The binder covered a surface of the MPN domain-containing protein from Thermodesulfobacteriota that included two exposed phenylalanines, one on a helix and one on a loop, with charged residues around them.

Target sequence: MLKITRNIVDEMIRHGRAAAPLEACGYLAEKDGVVCKCIAMKNIDASPVHYSMDPAQQFAAIRSCRAEGLTIRAVYHSHPETGAYPSAEDIKLAFDPAVSYVIVSLAESTPCINSFTIRDHAVFSEKIEIIGSTANARCGGVLRP

Starting minibinder, 68 residues: MAERYVYVLIPLDPDPPEGVLPVSKRGFTDAELDRLAREAGYEVLRIPDDADVLAAVKRRLRKLGLIQ

A model of the two together, with the target as the first chain:
């Protein structure tokens, strides 16, 4: 189960909308079992159907999470025109069964968000619990655009 | 024209909470990427993308003692 505060869900959606029609990508970081930080990254592919994180931003995110005592809990990206399900390439590049893969679909006017775990190329749905933002707004520092 | 490699960050220490992550080489030399990764506590594994990438990652992790 992925536990995430509502403000972080809103940040992912905002990033996906701002990047459309290109894919947005980034990390979700957790503390004490709750995702409390969204780390938006530049998609250097600049593509509506592919993403690659900017390596400098990726390494900065890793160091920031260490410094703040946060764990990278999920990789997220957006699908501007397709459903919230991992592509064949997403599955091929999924090396860590402990990390969640969160996909925000903007194909319809109401965003659809799904979380998956991926092990040996098999995809498993993961339940999302959205935590009330008041209690969890304190989880960590926020990288604001 | 056929730069068909997957680049993967392999953690150097079995105690870090981080896992295995893909990384892009775009805009960097191999030496630059290796330096950035090492500073972050990783090594870079370079795997042809037409290879069995998951098997290559698992083989490296076993060699490092990070998985069985």
């Amino acid at each position: 189960m992925l536990k995430i505060t509502r403000n972080i869900v809103d940040e992912m959606i905002r990033h996906g909308r701002a990047a459309a029609p290109l894919e947005a990508c980034g990390y979700l970081a957790e503390k004490d079992g709750v995702v409390c930080k969204c780390i938006a990254m530049k998609n250097i592919d600049a593509s509506p159907v592919h993403y690659s994180m900017d390596p400098a931003q990726q390494f900065a995110a890793i160091r920031s999470c260490r410094a703040e005592g946060l764990t990278i809990r999920a990789v997220y990206h957006s699908h501007p025109e397709t459903g919230a399900y991992p592509s064949a390439e997403d599955i091929k590049l999924a090396f860590d069964p402990a990390v969640s893969y969160v996909i925000v679909s903007l194909a319809e006017s109401t965003p659809c968000i799904n979380s998956f775990t991926i092990r040996d190329h098999a995809v498993f749905s993961e339940k999302i619990e959205i935590i009330g933002s008041t209690a969890n707004a304190r989880c960590g520092g926020v990288l604001r655009p | 024209m056929a730069e068909r490699y997957v680049y993967v960050l392999i953690p150097l220490d079995p105690d870090p909470p981080e896992g295995v992550l893909p990384v892009s080489k775009r805009g960097f030399t191999d030496a630059e990427l290796d330096r950035l990764a090492r500073e972050a506590g990783y090594e870079v594994l370079r795997i042809p993308d037409d290879a069995d990438v998951l098997a290559a990652v698992k083989r490296r992790l076993r060699k490092l003692g990070l998985i069985q």

All structures and binding outcomes here were computed, and none was measured. At the start, binder L9, V23, L33, L36, A37 and A40 gathered around target F59 on the helix, while binder V8, V20, P22, V53, L54 and V57 met target F95 on the loop. Each step mutated the parent sequence, meaning the best binder design up to that point.

Step 1 made P22E, at a loop proline that lay against target F95 and hydrogen-bonded through its backbone to target Q58. Predicted engagement of the target waned sharply, and the mutation was dropped. Glutamate kept both interactions, so the contacts did not explain the loss. Proline's ring may have helped hold the loop in shape.

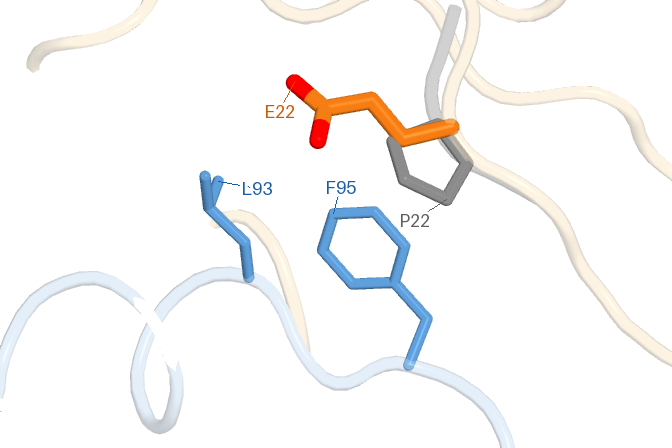
P22E, with the old side chain gray, the new one orange and target L93 and F95 blue. The close-ups each come from a single predicted structure, whose polar contacts are dashed; the discussion ignores those that don't recur across predictions.

Step 2 tried V23I, where the loop valine touched target P55 and F59. The variant was expected to bind about as well as the parent sequence and was not kept. Isoleucine also reached target Q58, so there seemed to be room for its extra carbon.

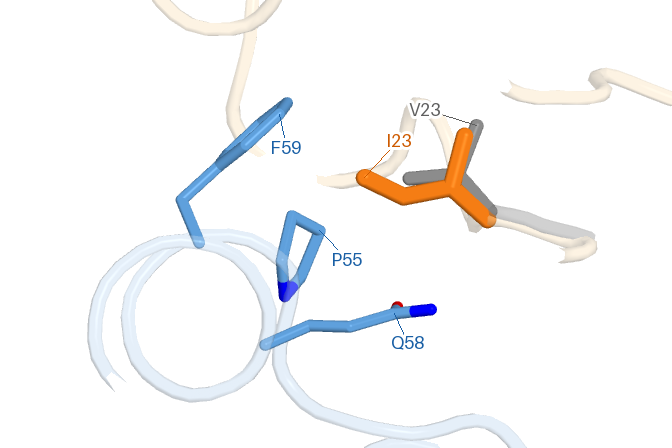
V23I beside target P55, Q58 and F59.

Step 3 introduced V6L in the first strand, where valine rested on target L93. Predicted binding stayed put, as did the parent sequence. Leucine still met L93, while binder V23 gained target Q58 and binder L54 lost target F95, perhaps an even trade.

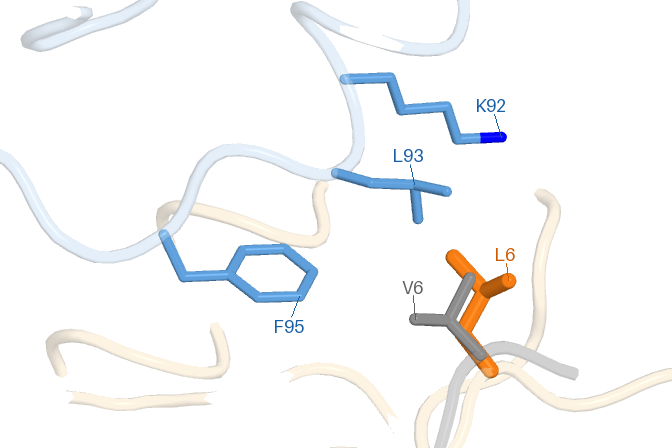
V6L near target K92, L93 and F95.

Step 4 made L36M in the first helix, where leucine leaned on target F59. Versus the parent sequence, the variant was modelled as an equally good binder, and it was set aside. Methionine kept the contact, apparently offering a comparable nonpolar surface.

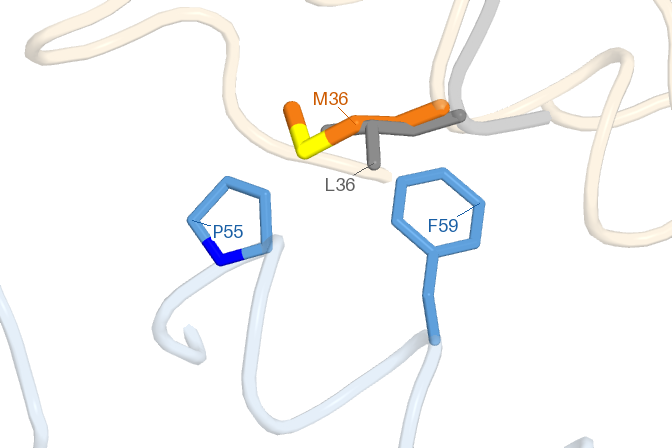
L36M with target P55 and F59.

Step 5 combined E18Y and A37I. Binder E18 had formed a salt bridge with target R66, and binder A37 had sat against target F59. Against the parent sequence, the pair lost heavily on predicted binding and was discarded. No reliable pose emerged. Crowding near F59 was a plausible cause, but neither mutation was isolated.

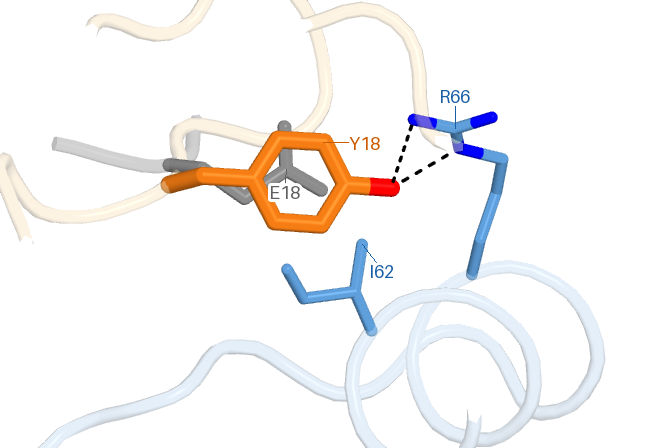
E18Y near target I62 and R66.

Step 6 paired L9E with A37V, replacing two residues that touched target F59. The prediction amounted to a large downgrade, and neither was kept. The binder could not be placed with confidence. Either a charge in a nonpolar cluster or a branched side chain in alanine's small space could have been responsible.

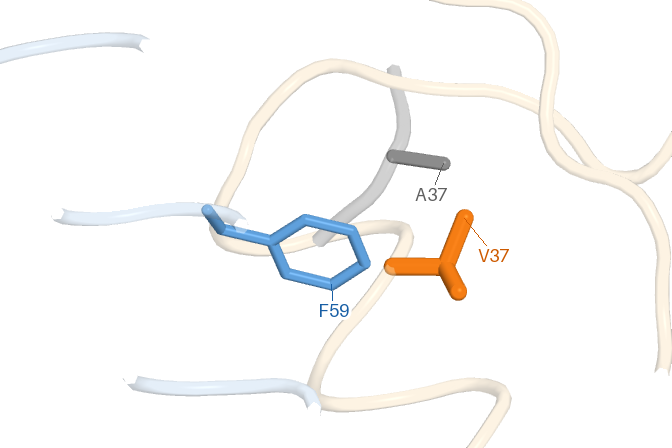
A37V beside target F59.

Step 7 tried G41V, at a loop glycine that only grazed target R66. Computed engagement fell steeply, so glycine stayed. There was no dependable pose to inspect, though the loop may have needed a backbone conformation that glycine adopts more easily than valine.

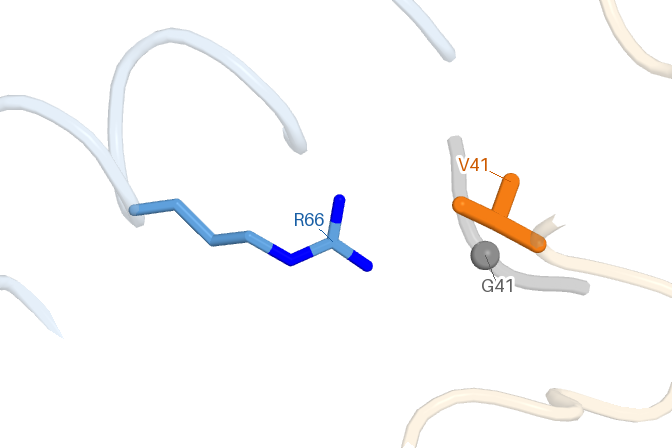
G41V laid onto the earlier design's pose, with target R66.

Step 8 made V53L in the second helix, where valine contacted target F95. The variant was predicted to bind more avidly than the parent sequence and replaced it. Leucine held F95 and added target K92, suggesting that its extra length reached the nonpolar stem of the lysine. Binder V23 also picked up target Q58.

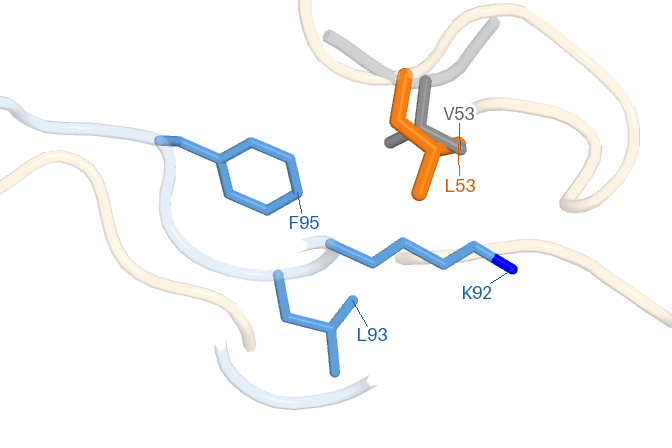
V53L with target K92, L93 and F95.

Step 9 introduced V23S, at a valine then lying against target Q58 and F59. Modelled binding went far down, and valine was retained. Serine hydrogen-bonded to Q58 but left F59, and binder P22 and L53 both lost target F95. The polar bond and new packing by binder L21 apparently could not replace those nonpolar contacts.

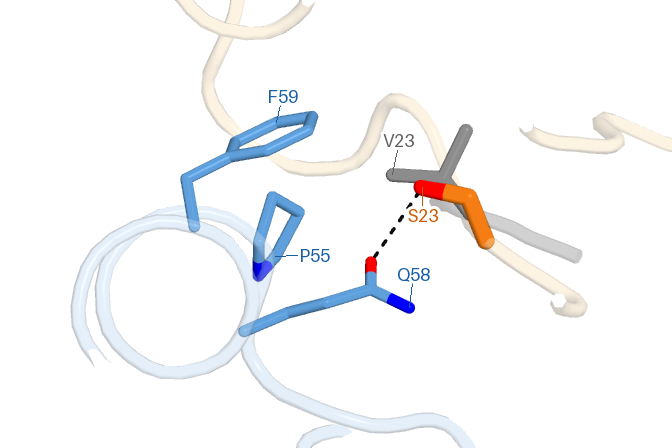
V23S beside target P55, Q58 and F59.

Step 10 made L33A, shortening a first-helix side chain that touched target F59. Versus the parent sequence, the variant was predicted to be much the weaker binder and was dropped. Its placement was uncertain. Removing three carbons probably left a gap beside F59 or loosened the binder's own core.

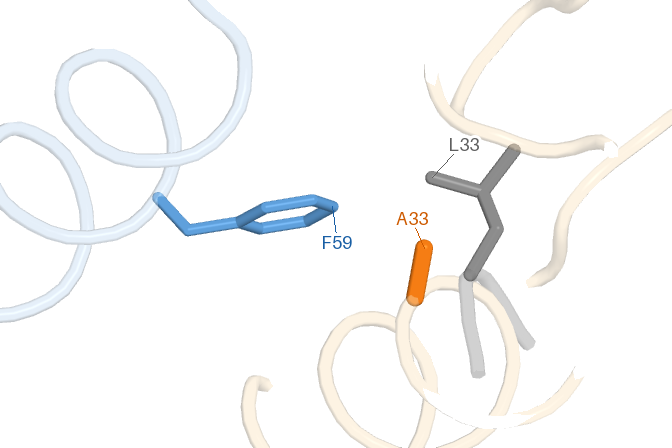
L33A laid onto the earlier design's pose, with target F59.

Step 11 combined V6L and P17Q. Binder V6 had rested on target L93, while binder P17 had only brushed target T71. The pair lost by a wide margin on predicted binding and was not carried forward. Both positions kept those contacts, but despite some gains elsewhere, binder P22 and L53 lost target F95, and L53 also lost target K92. The earlier tie for V6L cast suspicion on P17Q, although that tie predated V53L.

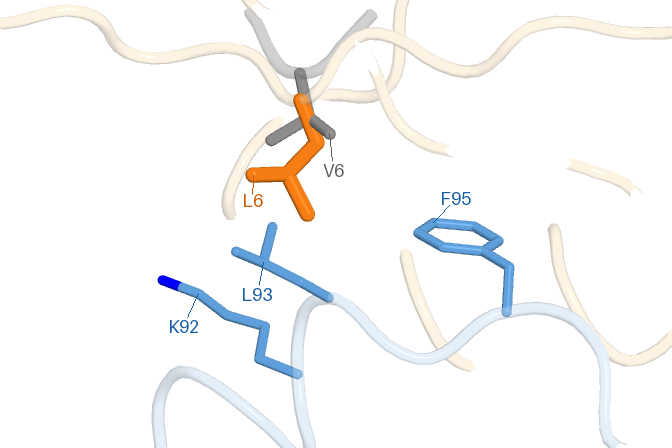
V6L alongside target K92, L93 and F95.

Step 12 tried E18G, removing the loop glutamate that formed a salt bridge with target R66. This counted as a predicted upgrade to binding, and G18 joined L53 in the parent sequence. Glycine itself scarcely met target I72, but neighbouring binder P17 now nestled against target C65 and R66. A more permissive backbone may have let the loop settle closer, outweighing an exposed salt bridge.

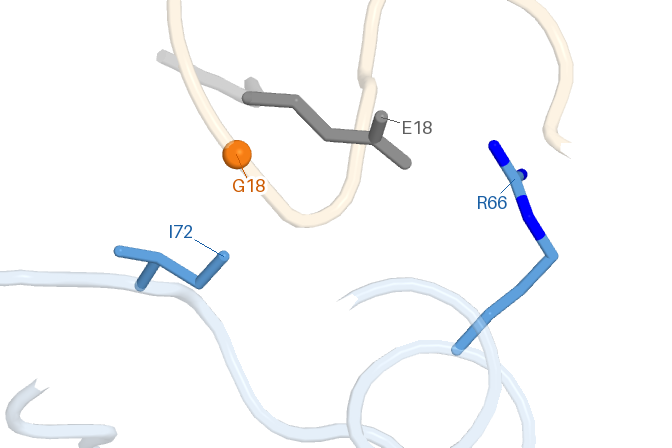
E18G with target R66 and I72.

Step 13 made D49L, at a loop aspartate by then in only marginal contact with target K92. Predicted engagement persisted essentially unchanged, and aspartate stayed. Leucine was just as peripheral, which suggested that added hydrophobicity offered little without a surface to cover.

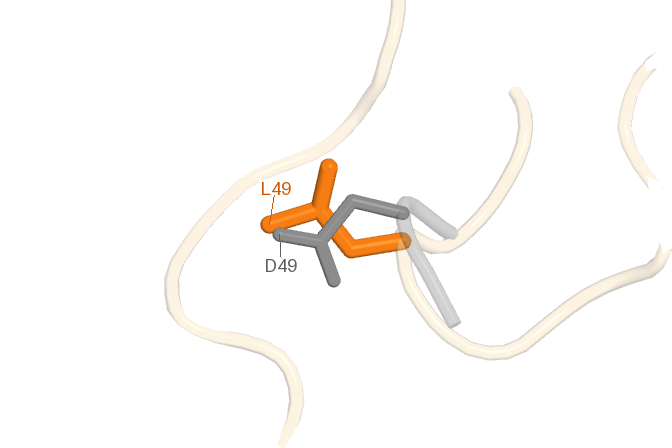
D49L, with no target residue close enough to be drawn.

Step 14 paired V6A with A37I, at residues touching target L93 and F59, respectively. The variant was expected to bind far less avidly than the parent sequence and was discarded. It gave no trustworthy pose. Every variant enlarging binder A37 had now fared badly, consistent with a tight space, but each had carried a second mutation.

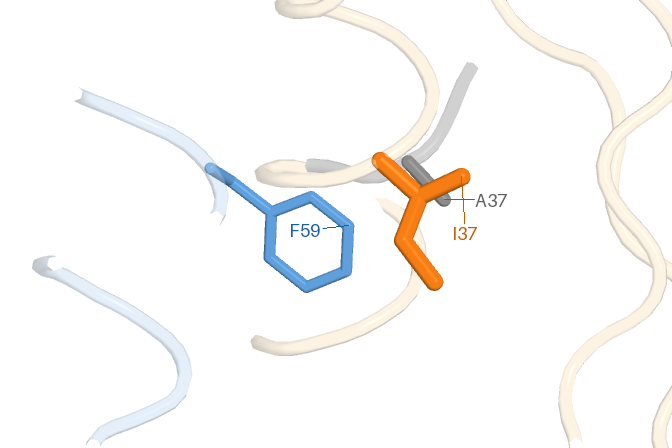
A37I beside target F59.

Step 15 introduced V20Q. This loop valine lay against target F95 and D96, with a backbone hydrogen bond to the latter. Computed binding dropped a long way, so the parent sequence stood. Glutamine kept F95 and the hydrogen bond but no longer packed against D96. Binder P22 and L53 lost F95 as binder I47 gained it, so the longer, polar side chain seemed to have rearranged that cluster.

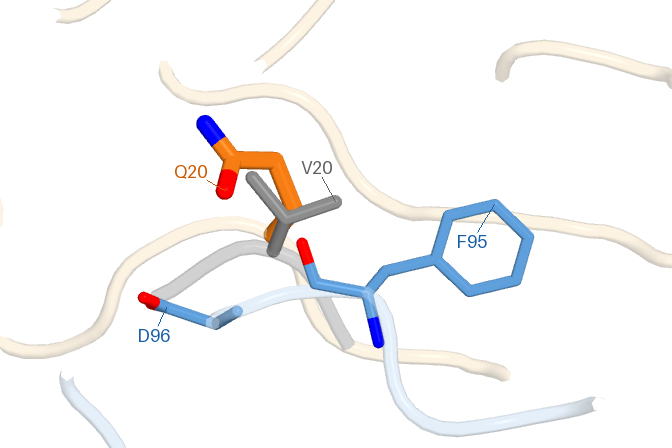
V20Q with target F95 and D96.

Step 16 made P17L, where proline contacted target C65 and R66 and shared a backbone-to-backbone hydrogen bond with target I72. Versus the parent sequence, the variant was modelled as an equally good binder and was not adopted. Leucine lost C65 but kept R66 and the hydrogen bond, implying that the proline ring was dispensable here.

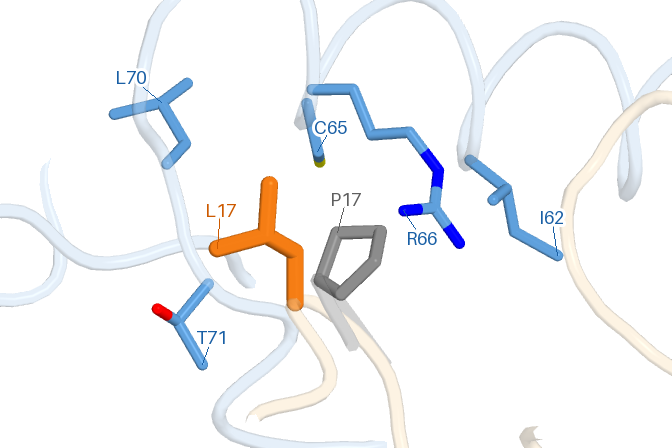
P17L among target I62, C65, R66, L70 and T71.

Step 17 combined V23I and L36Q. Binder V23 had touched target Q58 and F59, and binder L36 had also touched F59. Against the parent sequence, the pair won on predicted binding, and both were carried forward. Isoleucine added target P55, glutamine kept F59 while hydrogen-bonding to target R63, and binder F28 gained F59. Glutamine plausibly suited the edge of the patch, with its carbons on the ring and its amide toward the arginine. V23I alone had tied in an earlier background, but L36Q was never tested alone, so the credit belonged to the pair.

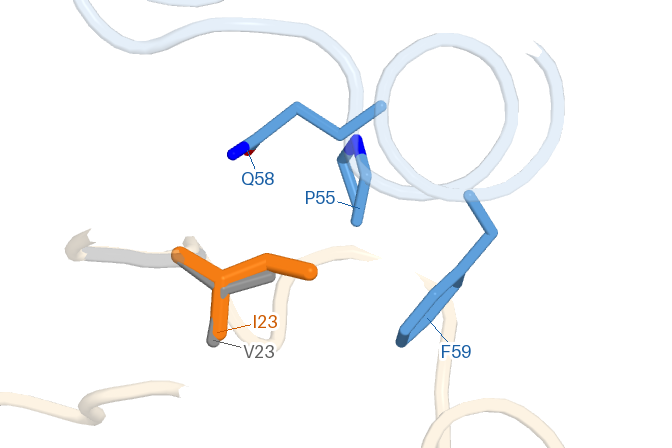
V23I alongside target P55, Q58 and F59.

Step 18 tried V20E, again replacing the valine beside target F95 and D96. It registered as a severe downgrade to predicted binding and was rejected. Glutamate put a negative charge near that of D96 and the pose shifted, with binder P22 losing target F95 and binder I23 losing target P55 and F59. Repulsion probably contributed, although the result with uncharged glutamine suggested that size or polarity also mattered.

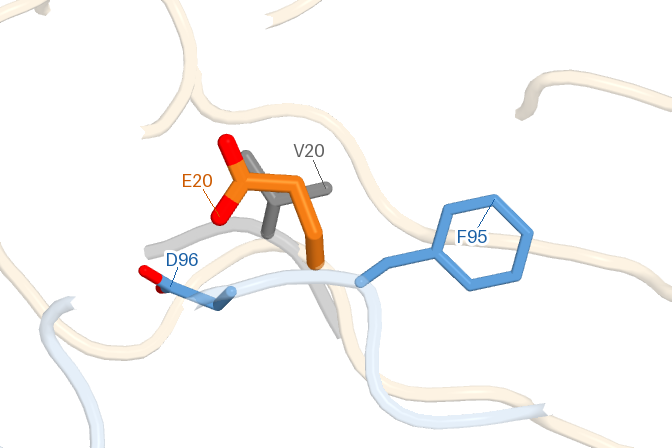
V20E with target F95 and D96.

Step 19 made R26N, at a loop arginine that lay on target I44 and hydrogen-bonded to its backbone. Modelled engagement held about level, and arginine remained. Asparagine lost the hydrogen bond but kept I44 and added target P55, which may have compensated.

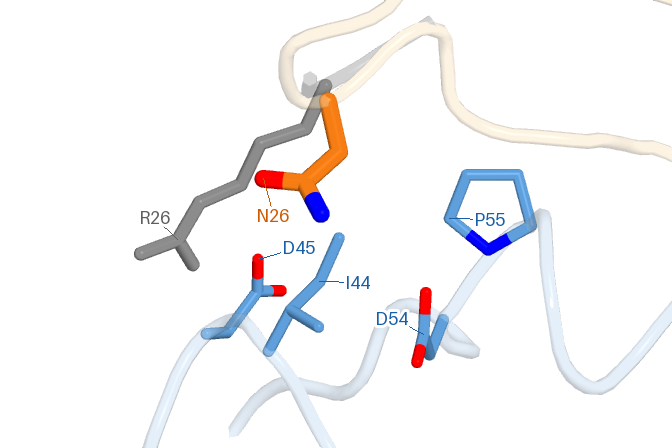
R26N near target I44, D45, D54 and P55.

The best design overall came from step 17 and carried E18G, V23I, L36Q and V53L. It was predicted to bind far better than the start, with a confidently modelled interface.

Final sequence: MAERYVYVLIPLDPDPPGGVLPISKRGFTDAELDRQAREAGYEVLRIPDDADLLAAVKRRLRKLGLIQ

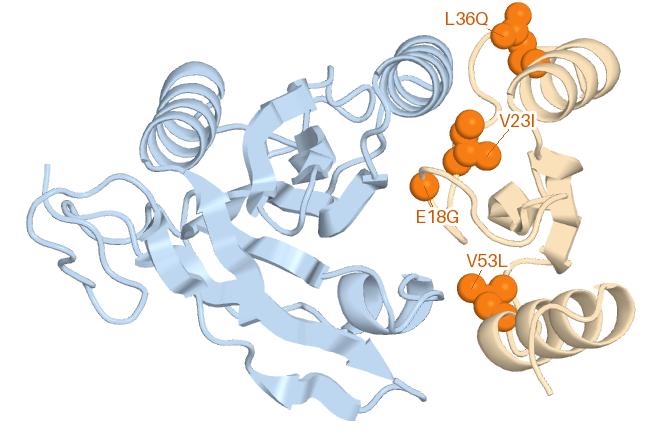
The final complex, with the target pale blue, the binder pale orange and side chains that differ from the start as orange spheres.

The predictions favored a binder that enclosed both target phenylalanines in closely fitted nonpolar side chains. Around target F59, that meant binder L9, F28 and L33, valine or isoleucine at 23, and probably a small residue at 37. Binder position 36 accepted leucine, methionine or, alongside I23, a glutamine reaching target R63. Around target F95, the favored arrangement used binder V20, P22 and leucine at 53, supported by the untested V8, L54 and V57.

Backbone hydrogen bonds from binder positions 17, 20 and 22 tied the loop to target I72, D96 and Q58, and the models preferred glycine at binder 18 and 41. Binder positions 26 and 49 tolerated the replacements tried. The predictions argued against polar side chains at binder 20 and 23, glutamate at 22, trimming L33 and, less certainly, adding charge at 9 or bulk at 37.